Side-chain swaps in a minibinder against a KTSC domain-containing protein

A leucine on one of the target's strands stands out at this site, where side chains from two helices of the starting binder gather around it. The target is a KTSC domain-containing protein from Campylobacterales, possibly a single domain of it, and the binder is a 74-residue minibinder. All structures and binding outcomes here are computed predictions, not measurements.

Target sequence: MKRSIGMKSSHALTNQSVDDEITKISAGNFALGYESKSGLFVVQNFGRSDTDLNQEVKNWIGKYKRFKFFYASSPKSAFVKECKNYHAFDKKKLDNKTHPKKPEDADYDCPYCN

Starting binder: MNLEKRAKTKEAAEEAIEILKELLDNWDNIDYGPEERRKYYEILRETKVVIKYHPGIKELRYLYWRLYRKVYFQ

Predicted starting complex, target first:
């Protein structure tokens, strides 16, 4: 299903909530957005961290209301998931205006651009 | 106030229209995970009750059918 971002429940985008939920120093993916009036997660932005997901998500505090996240086993898997989500959602409504950048020194490319 | 009593009010019909419009306007950017799927079914069920008590509000029935199609004819 194109609109599933493969991430669990949304959380308030605050220092405390990020620390309570993202407890590992790890690569991973995140989605930023808000809850609709009926409590559904509306995605506004996608991103990843190749190293420290907790710190990266905190950089967005104050810019979005809520976040979802998912740990990645590697920078490559985080990049692939970010690309999948970027291609699956309506770019006119996303704050992401450019395609995800691959990890430093990556010898692989987005699998969805073709 | 139980679901049936609330559904008879004009406020419930107005709220249902707003909810459906927001969901349809953002359909391509709303996550469709397990939690969201359950909420879609609940919204459709609750809206059907509201429609029962407001059969003359064509916009409500139109929006309901549009969301119904997106949820069930994916």
């Amino acid at each position: 299903m194109k609109r599933s971002i493969g991430m669990k429940s949304s959380h308030a985008l605050t220092n405390q909530s990020v620390d309570d939920e993202i407890t590992k120093i790890s690569a991973g993916n995140f989605a930023l957005g808000y809850e609709s009036k009926s409590g559904l997660f509306v995605v506004q932005n996608f991103g990843r961290s190749d190293t420290d997901l907790n710190q990266e998500v905190k950089n967005w505090i104050g810019k979005y209301k809520r976040f979802k996240f998912f740990y990645a086993s590697s920078p490559k898997s985080a990049f692939v998931k970010e690309c999948k989500n970027y291609h699956a959602f309506d770019k006119k409504k996303l704050d992401n205006k450019t395609h995800p950048k691959k990890p430093e020194d990556a010898d692989y490319d987005c699998p969805y651009c073709n | 106030m139980n679901l049936e009593k609330r559904a008879k009010t004009k406020e419930a019909a107005e709220e249902a229209i707003e909810i459906l419009k927001e969901l349809l306007d953002n359909w391509d950017n709303i996550d469709y995970g397990p939690e969201e799927r359950r909420k879609y079914y609940e919204i459709l069920r609750e809206t059907k009750v509201v429609i029962k008590y407001h059969p003359g509000i064509k916009e409500l029935r139109y929006l309901y059918w549009r969301l119904y199609r997106k949820v069930y004819f994916q």

Each trial makes one swap in the parent sequence, meaning the best-ranked binder up to that point.

1. Predicted binding after D25->E is on par with that of the parent sequence. This helix 2 residue hydrogen-bonds to target K93 through its backbone in both versions, which probably explains why a longer side chain matters little. The parent keeps D25.

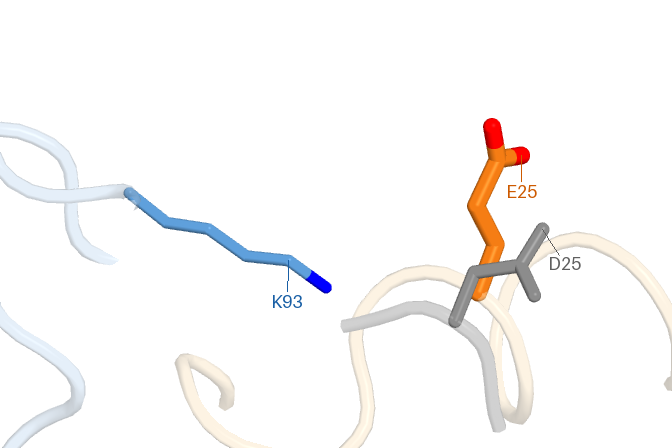
D25->E beside target K93, with the old side chain in gray, the new one in orange and the target residue in blue. In every panel, a dashed line is a polar contact in that particular model; a bond that most other predictions lack is treated as absent in the text.

2. The consequence of Y32->K is greatly strengthened binding in the prediction. The lysine keeps this loop position's backbone hydrogen bond and packing with target R3, and also lies against target K2. Binder I30 moves from target V42 to L40. Charge attraction cannot explain a gain beside two basic residues, so the flexible chain may simply fit the target's N-terminal stretch better than a ring. K32 is carried forward.

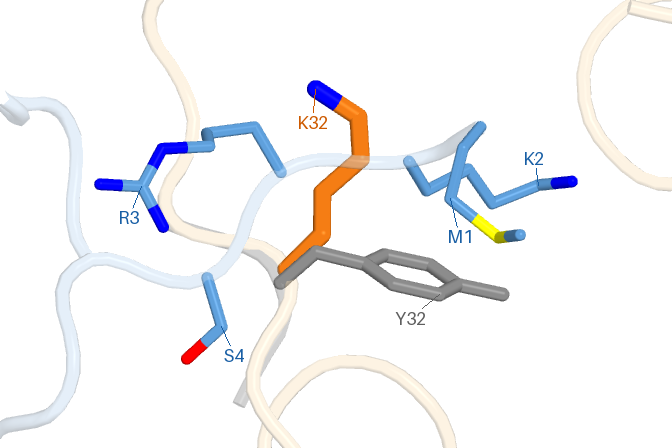
Y32->K with target M1, K2, R3 and S4.

3. D31->F, placed in the parent sequence, shifts modelled binding unfavorably. In the binder's loop, the aspartate forms a salt bridge with target K68 and a hydrogen bond to the backbone of target I5. Phenylalanine keeps the backbone pairing with target F41 and rests against F41, K68 and F70, but this apparently cannot repay the two lost polar links. Binder K32 also loses its backbone bond to target R3. D31 stays.

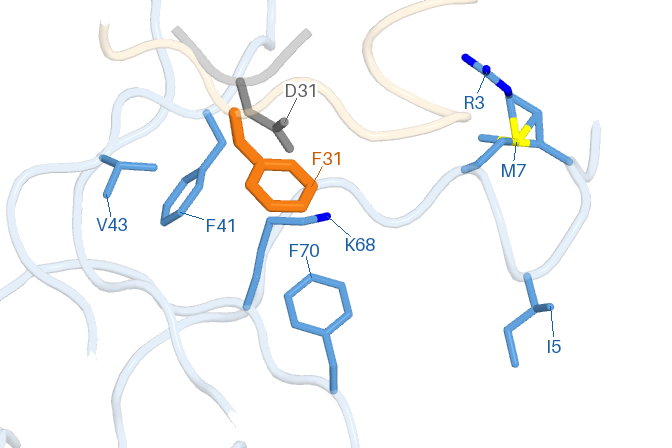
D31->F among target residues including I5, F41, K68 and F70.

4. With D28->E, computed binding holds steady versus the parent sequence. The helix 2 aspartate sits close to the like charge of target D90, while glutamate only grazes target F89 and D90. Any relief of repulsion seems too small to matter, and the swap is not kept.

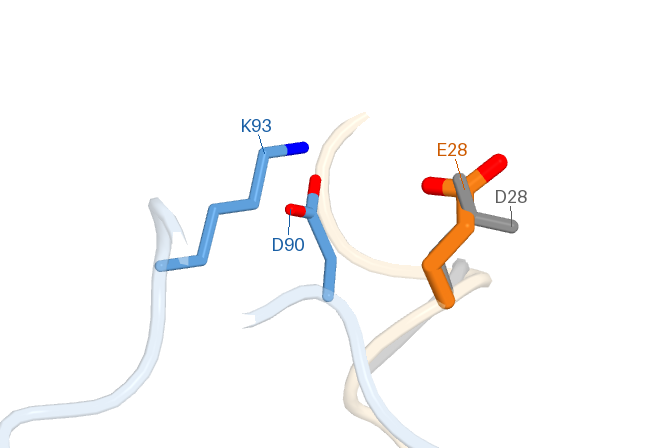
D28->E with target D90 and K93.

5. For V71->Q, predicted binding is essentially unchanged from the parent sequence. This helix 4 position trades a backbone hydrogen bond to target K2 for a faint contact with target M1, which binder K32, R37 and Q74 now also reach. The gains and the loss may cancel. V71 remains.

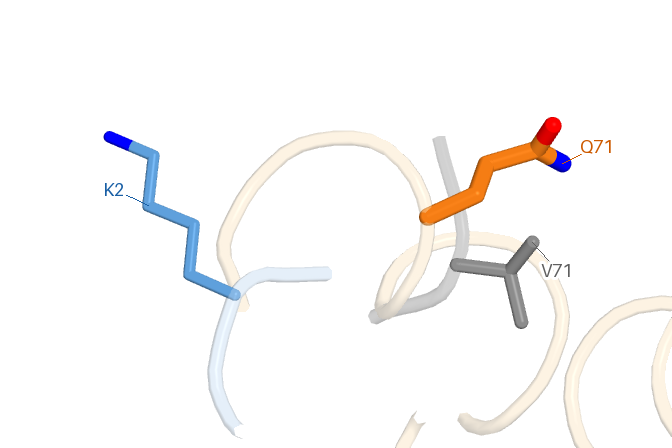
V71->Q with target K2.

6. Binding after Y40->F is predicted to be worse than that of the parent sequence. Either ring on helix 3 sits against target L40, so the direct contact does not explain the drop. Removing the hydroxyl may unsettle the binder's loop: I30 slips from target L40 back to V42, and binder K32 leaves target K2 and nears the positive charge of R3. Y40 is retained.

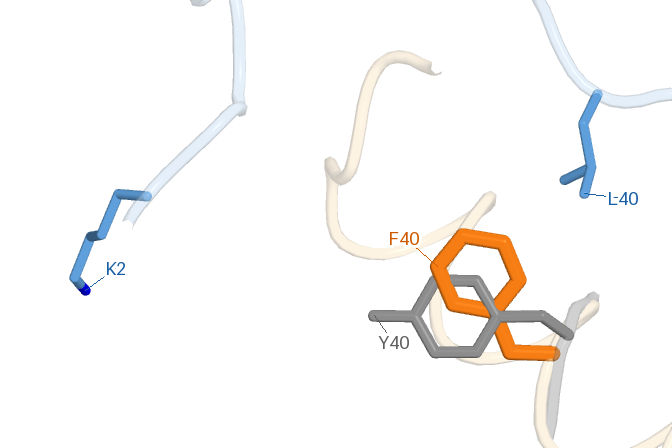
Y40->F with target K2 and L40.

7. The expected consequence of I19->L is preserved binding. Isoleucine on helix 2 only brushes target S38, whereas leucine settles against target K37 and S38. Added hydrophobic contact with this polar loop appears to be worth little, and the parent keeps I19.

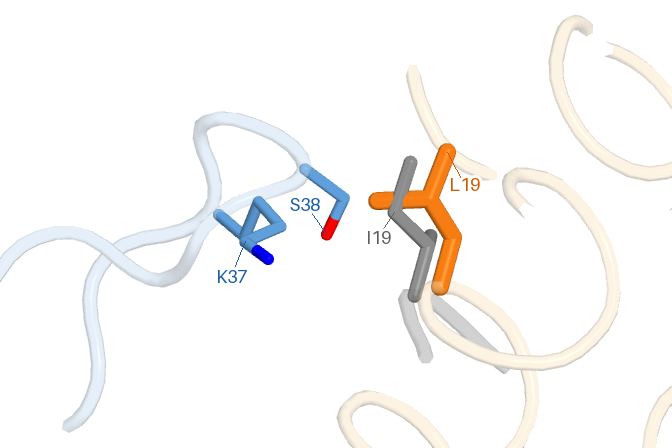
I19->L with target K37 and S38.

8. N29->M, placed in the parent sequence, shifts predicted binding favorably. At the end of helix 2, methionine retains the backbone pairing with target V43 and the contacts with target F89 and K93, and extends to L94. A longer nonpolar chain plausibly suits this largely hydrophobic patch. Target K93 also exchanges its bond to the backbone of binder D25 for a salt bridge with binder D28. M29 joins K32 in the parent.

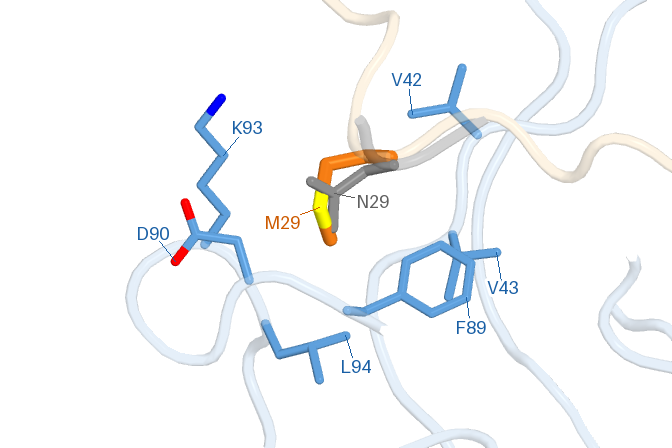
N29->M among target residues including V43, F89, K93 and L94.

9. With I43->G, modelled binding deteriorates sharply versus the parent sequence. The helix 3 isoleucine makes only light contact with target S38 and L40, and glycine makes no lasting contact. Binder K39 also comes off target L40, and binder V71 loses its bond to target K2. The penalty seems too large for the direct contact alone, suggesting that isoleucine helps shape or seat the helix, which flexible glycine would do poorly. I43 stays.

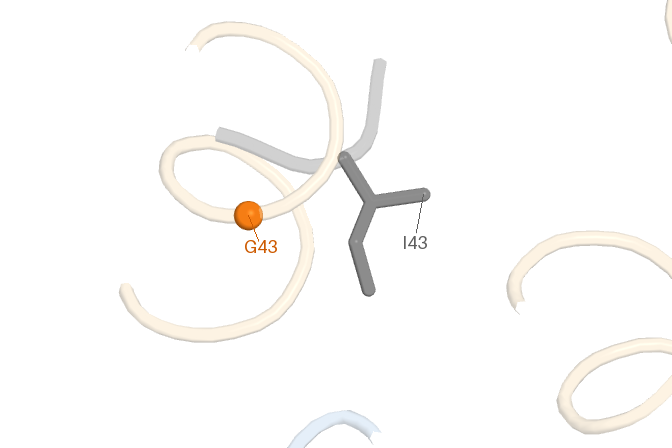
I43->G with the old binder laid onto the new pose and no target residue near enough to draw.

10. For D31->Y, computed binding falls far below that of the parent sequence. Tyrosine keeps the backbone pairing with target F41 and spreads over F41, V43, K68 and F70, but gives up the salt bridge to K68 and the bond to target I5. The links from binder N26 to target Y34 and binder D28 to target K93 go too. Broader packing again looks a poor substitute for the carboxylate, and the swap is dropped.

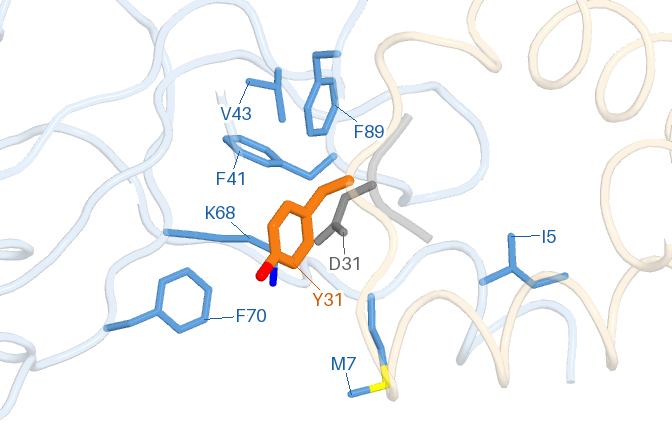
D31->Y among target residues including I5, F41, V43, K68 and F70.

11. Predicted binding after E36->L is far worse than that of the parent sequence. Leucine preserves this helix 3 position's contact with target L40 but cannot form its salt bridge to target K68, the likeliest cause of the decline. Binder E35 also loses a hydrogen bond to target S9, and new links from binder D28 to target R3 do not compensate. E36 is kept.

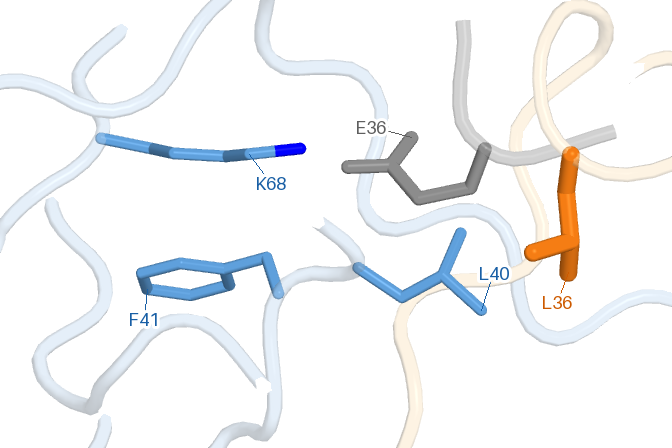
E36->L with target L40, F41 and K68.

12. The modelled consequence of G33->Q is severely weakened binding. The loop glycine lies lightly against target S4; with glutamine the binder shifts on the target, and the residue skims target N85 instead. Binder E22 gains hydrogen bonds to target S36 and S38, but binder N26, D28 and D31 lose their links to target Y34, K93 and I5, respectively. The loop may need glycine's small size or backbone freedom. G33 remains.

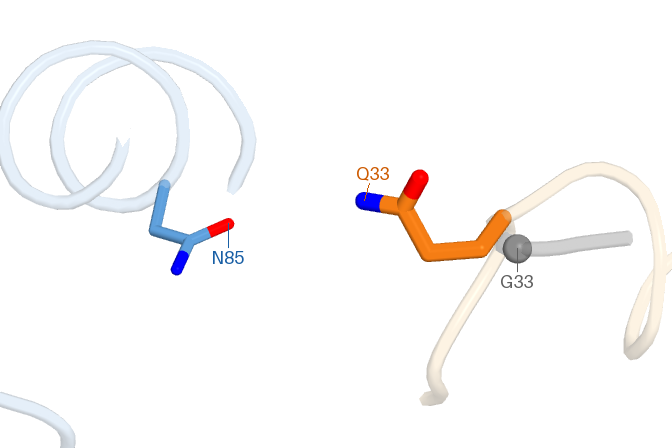
G33->Q with target N85, the old binder laid onto the new pose.

13. L23->F, placed in the parent sequence, shifts predicted binding very unfavorably. Leucine on helix 2 meets target L40, and the ring touches both L40 and S38. Binder E22 gains hydrogen bonds to target S38, but binder Y40 loses its hold on target L40. The extra bulk probably crowds the side chains around that leucine, and the swap is set aside.

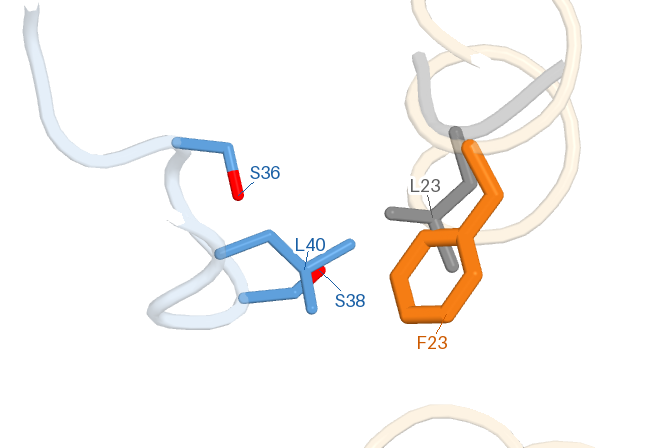
L23->F with target S36, S38 and L40.

14. With Y40->F, now in a parent sequence that carries M29, computed binding deteriorates again. Phenylalanine stays on target L40 and joins binder K32, R37 and V71 against target M1, while V71 loses its backbone bond to target K2. The same outcome as in trial 6, with different side effects, suggests that the hydroxyl matters, although it shows no hydrogen bond to the target. Y40 stays.

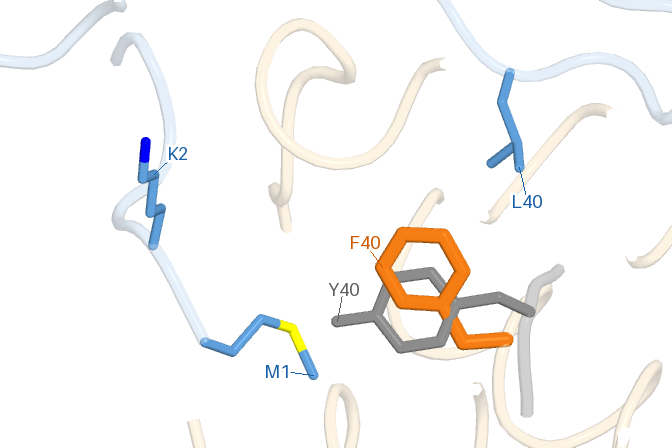
Y40->F with target M1, K2 and L40.

15. For D31->A, expected binding drops steeply relative to the parent sequence. Alanine still touches target I5 but loses the hydrogen bond to it, the salt bridge to target K68 and even the backbone pairing with target F41. Since small and large replacements both rank lower, the missing carboxylate is a better explanation than crowding. D31 is retained.

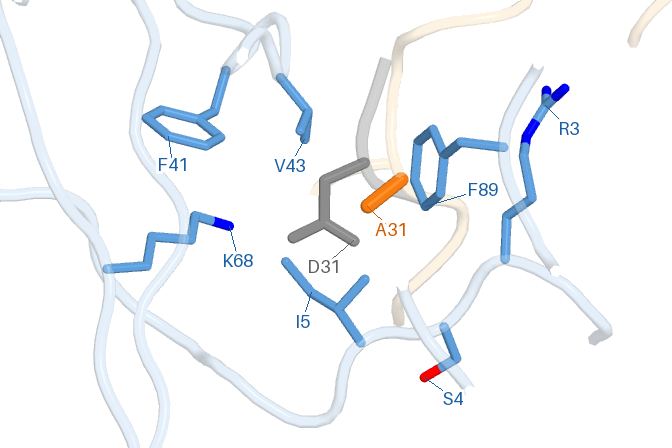
D31->A among target residues including I5, F41 and K68.

16. Binding after I43->Y is predicted to be far worse than that of the parent sequence. Isoleucine sits at the fringe of target S38 and L40, and the tyrosine variant cannot be placed reliably on the target, so there are no new contacts to interpret. The ring may be too large for the space. The parent keeps I43.

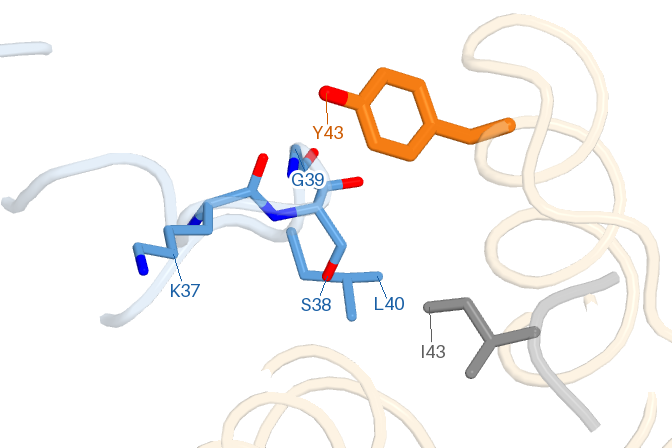
I43->Y laid onto the earlier design's pose, with target K37, S38, G39 and L40.

17. The predicted consequence of L23->T is strengthened binding. Leucine presses against target L40, whereas threonine scarcely reaches it, so the contacts alone do not account for the gain. Taken with the phenylalanine result, it suggests that a smaller side chain here lets its neighbors settle around target L40. T23 is carried forward.

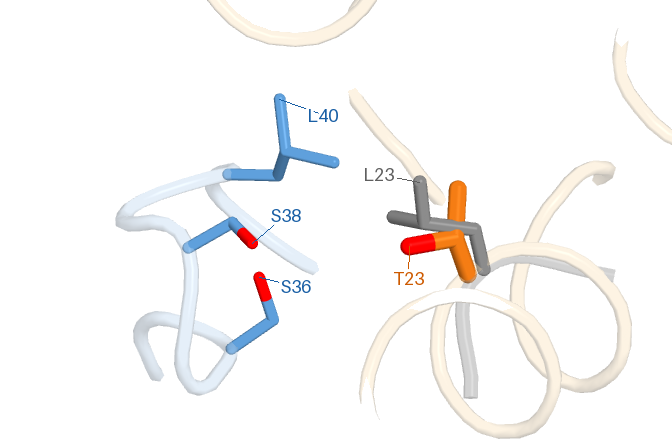
L23->T with target S36, S38 and L40.

The best design of the series combines L23->T, N29->M and Y32->K. Its predicted binding is far better than that of the start, and its interface is modelled with confidence.

Final binder: MNLEKRAKTKEAAEEAIEILKETLDNWDMIDKGPEERRKYYEILRETKVVIKYHPGIKELRYLYWRLYRKVYFQ

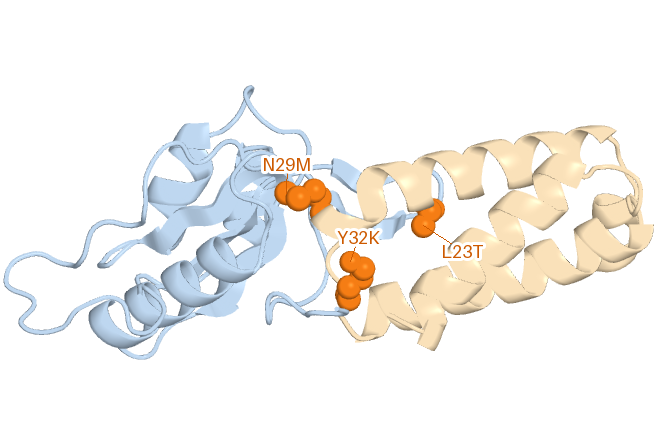
The whole final complex, with the target in pale blue, the binder in pale orange and the side chains that differ from the start as orange spheres.

The predictions favor a binder that pairs its backbone at positions 29, 31 and 32 with target V43, F41 and R3, and that offers target K68 two acidic partners, D31 and E36. They prefer methionine to asparagine at binder position 29, against target F89 and L94, and lysine to tyrosine at 32, along target K2 and R3. Target L40 is covered by binder I30, E36, K39 and Y40, with tyrosine preferred to phenylalanine at 40. Beside that cluster, the favored binder residues are a small threonine at 23 and a medium-sized isoleucine at 43. The swaps tried at binder positions 19, 25, 28 and 71 make little predicted difference.

The predictions argue against trading either acidic partner of target K68 for hydrophobic contact, placing aromatic rings at binder positions 23 or 43, removing the side chain at 43, or replacing the binder's loop glycine at 33 with something as large as glutamine.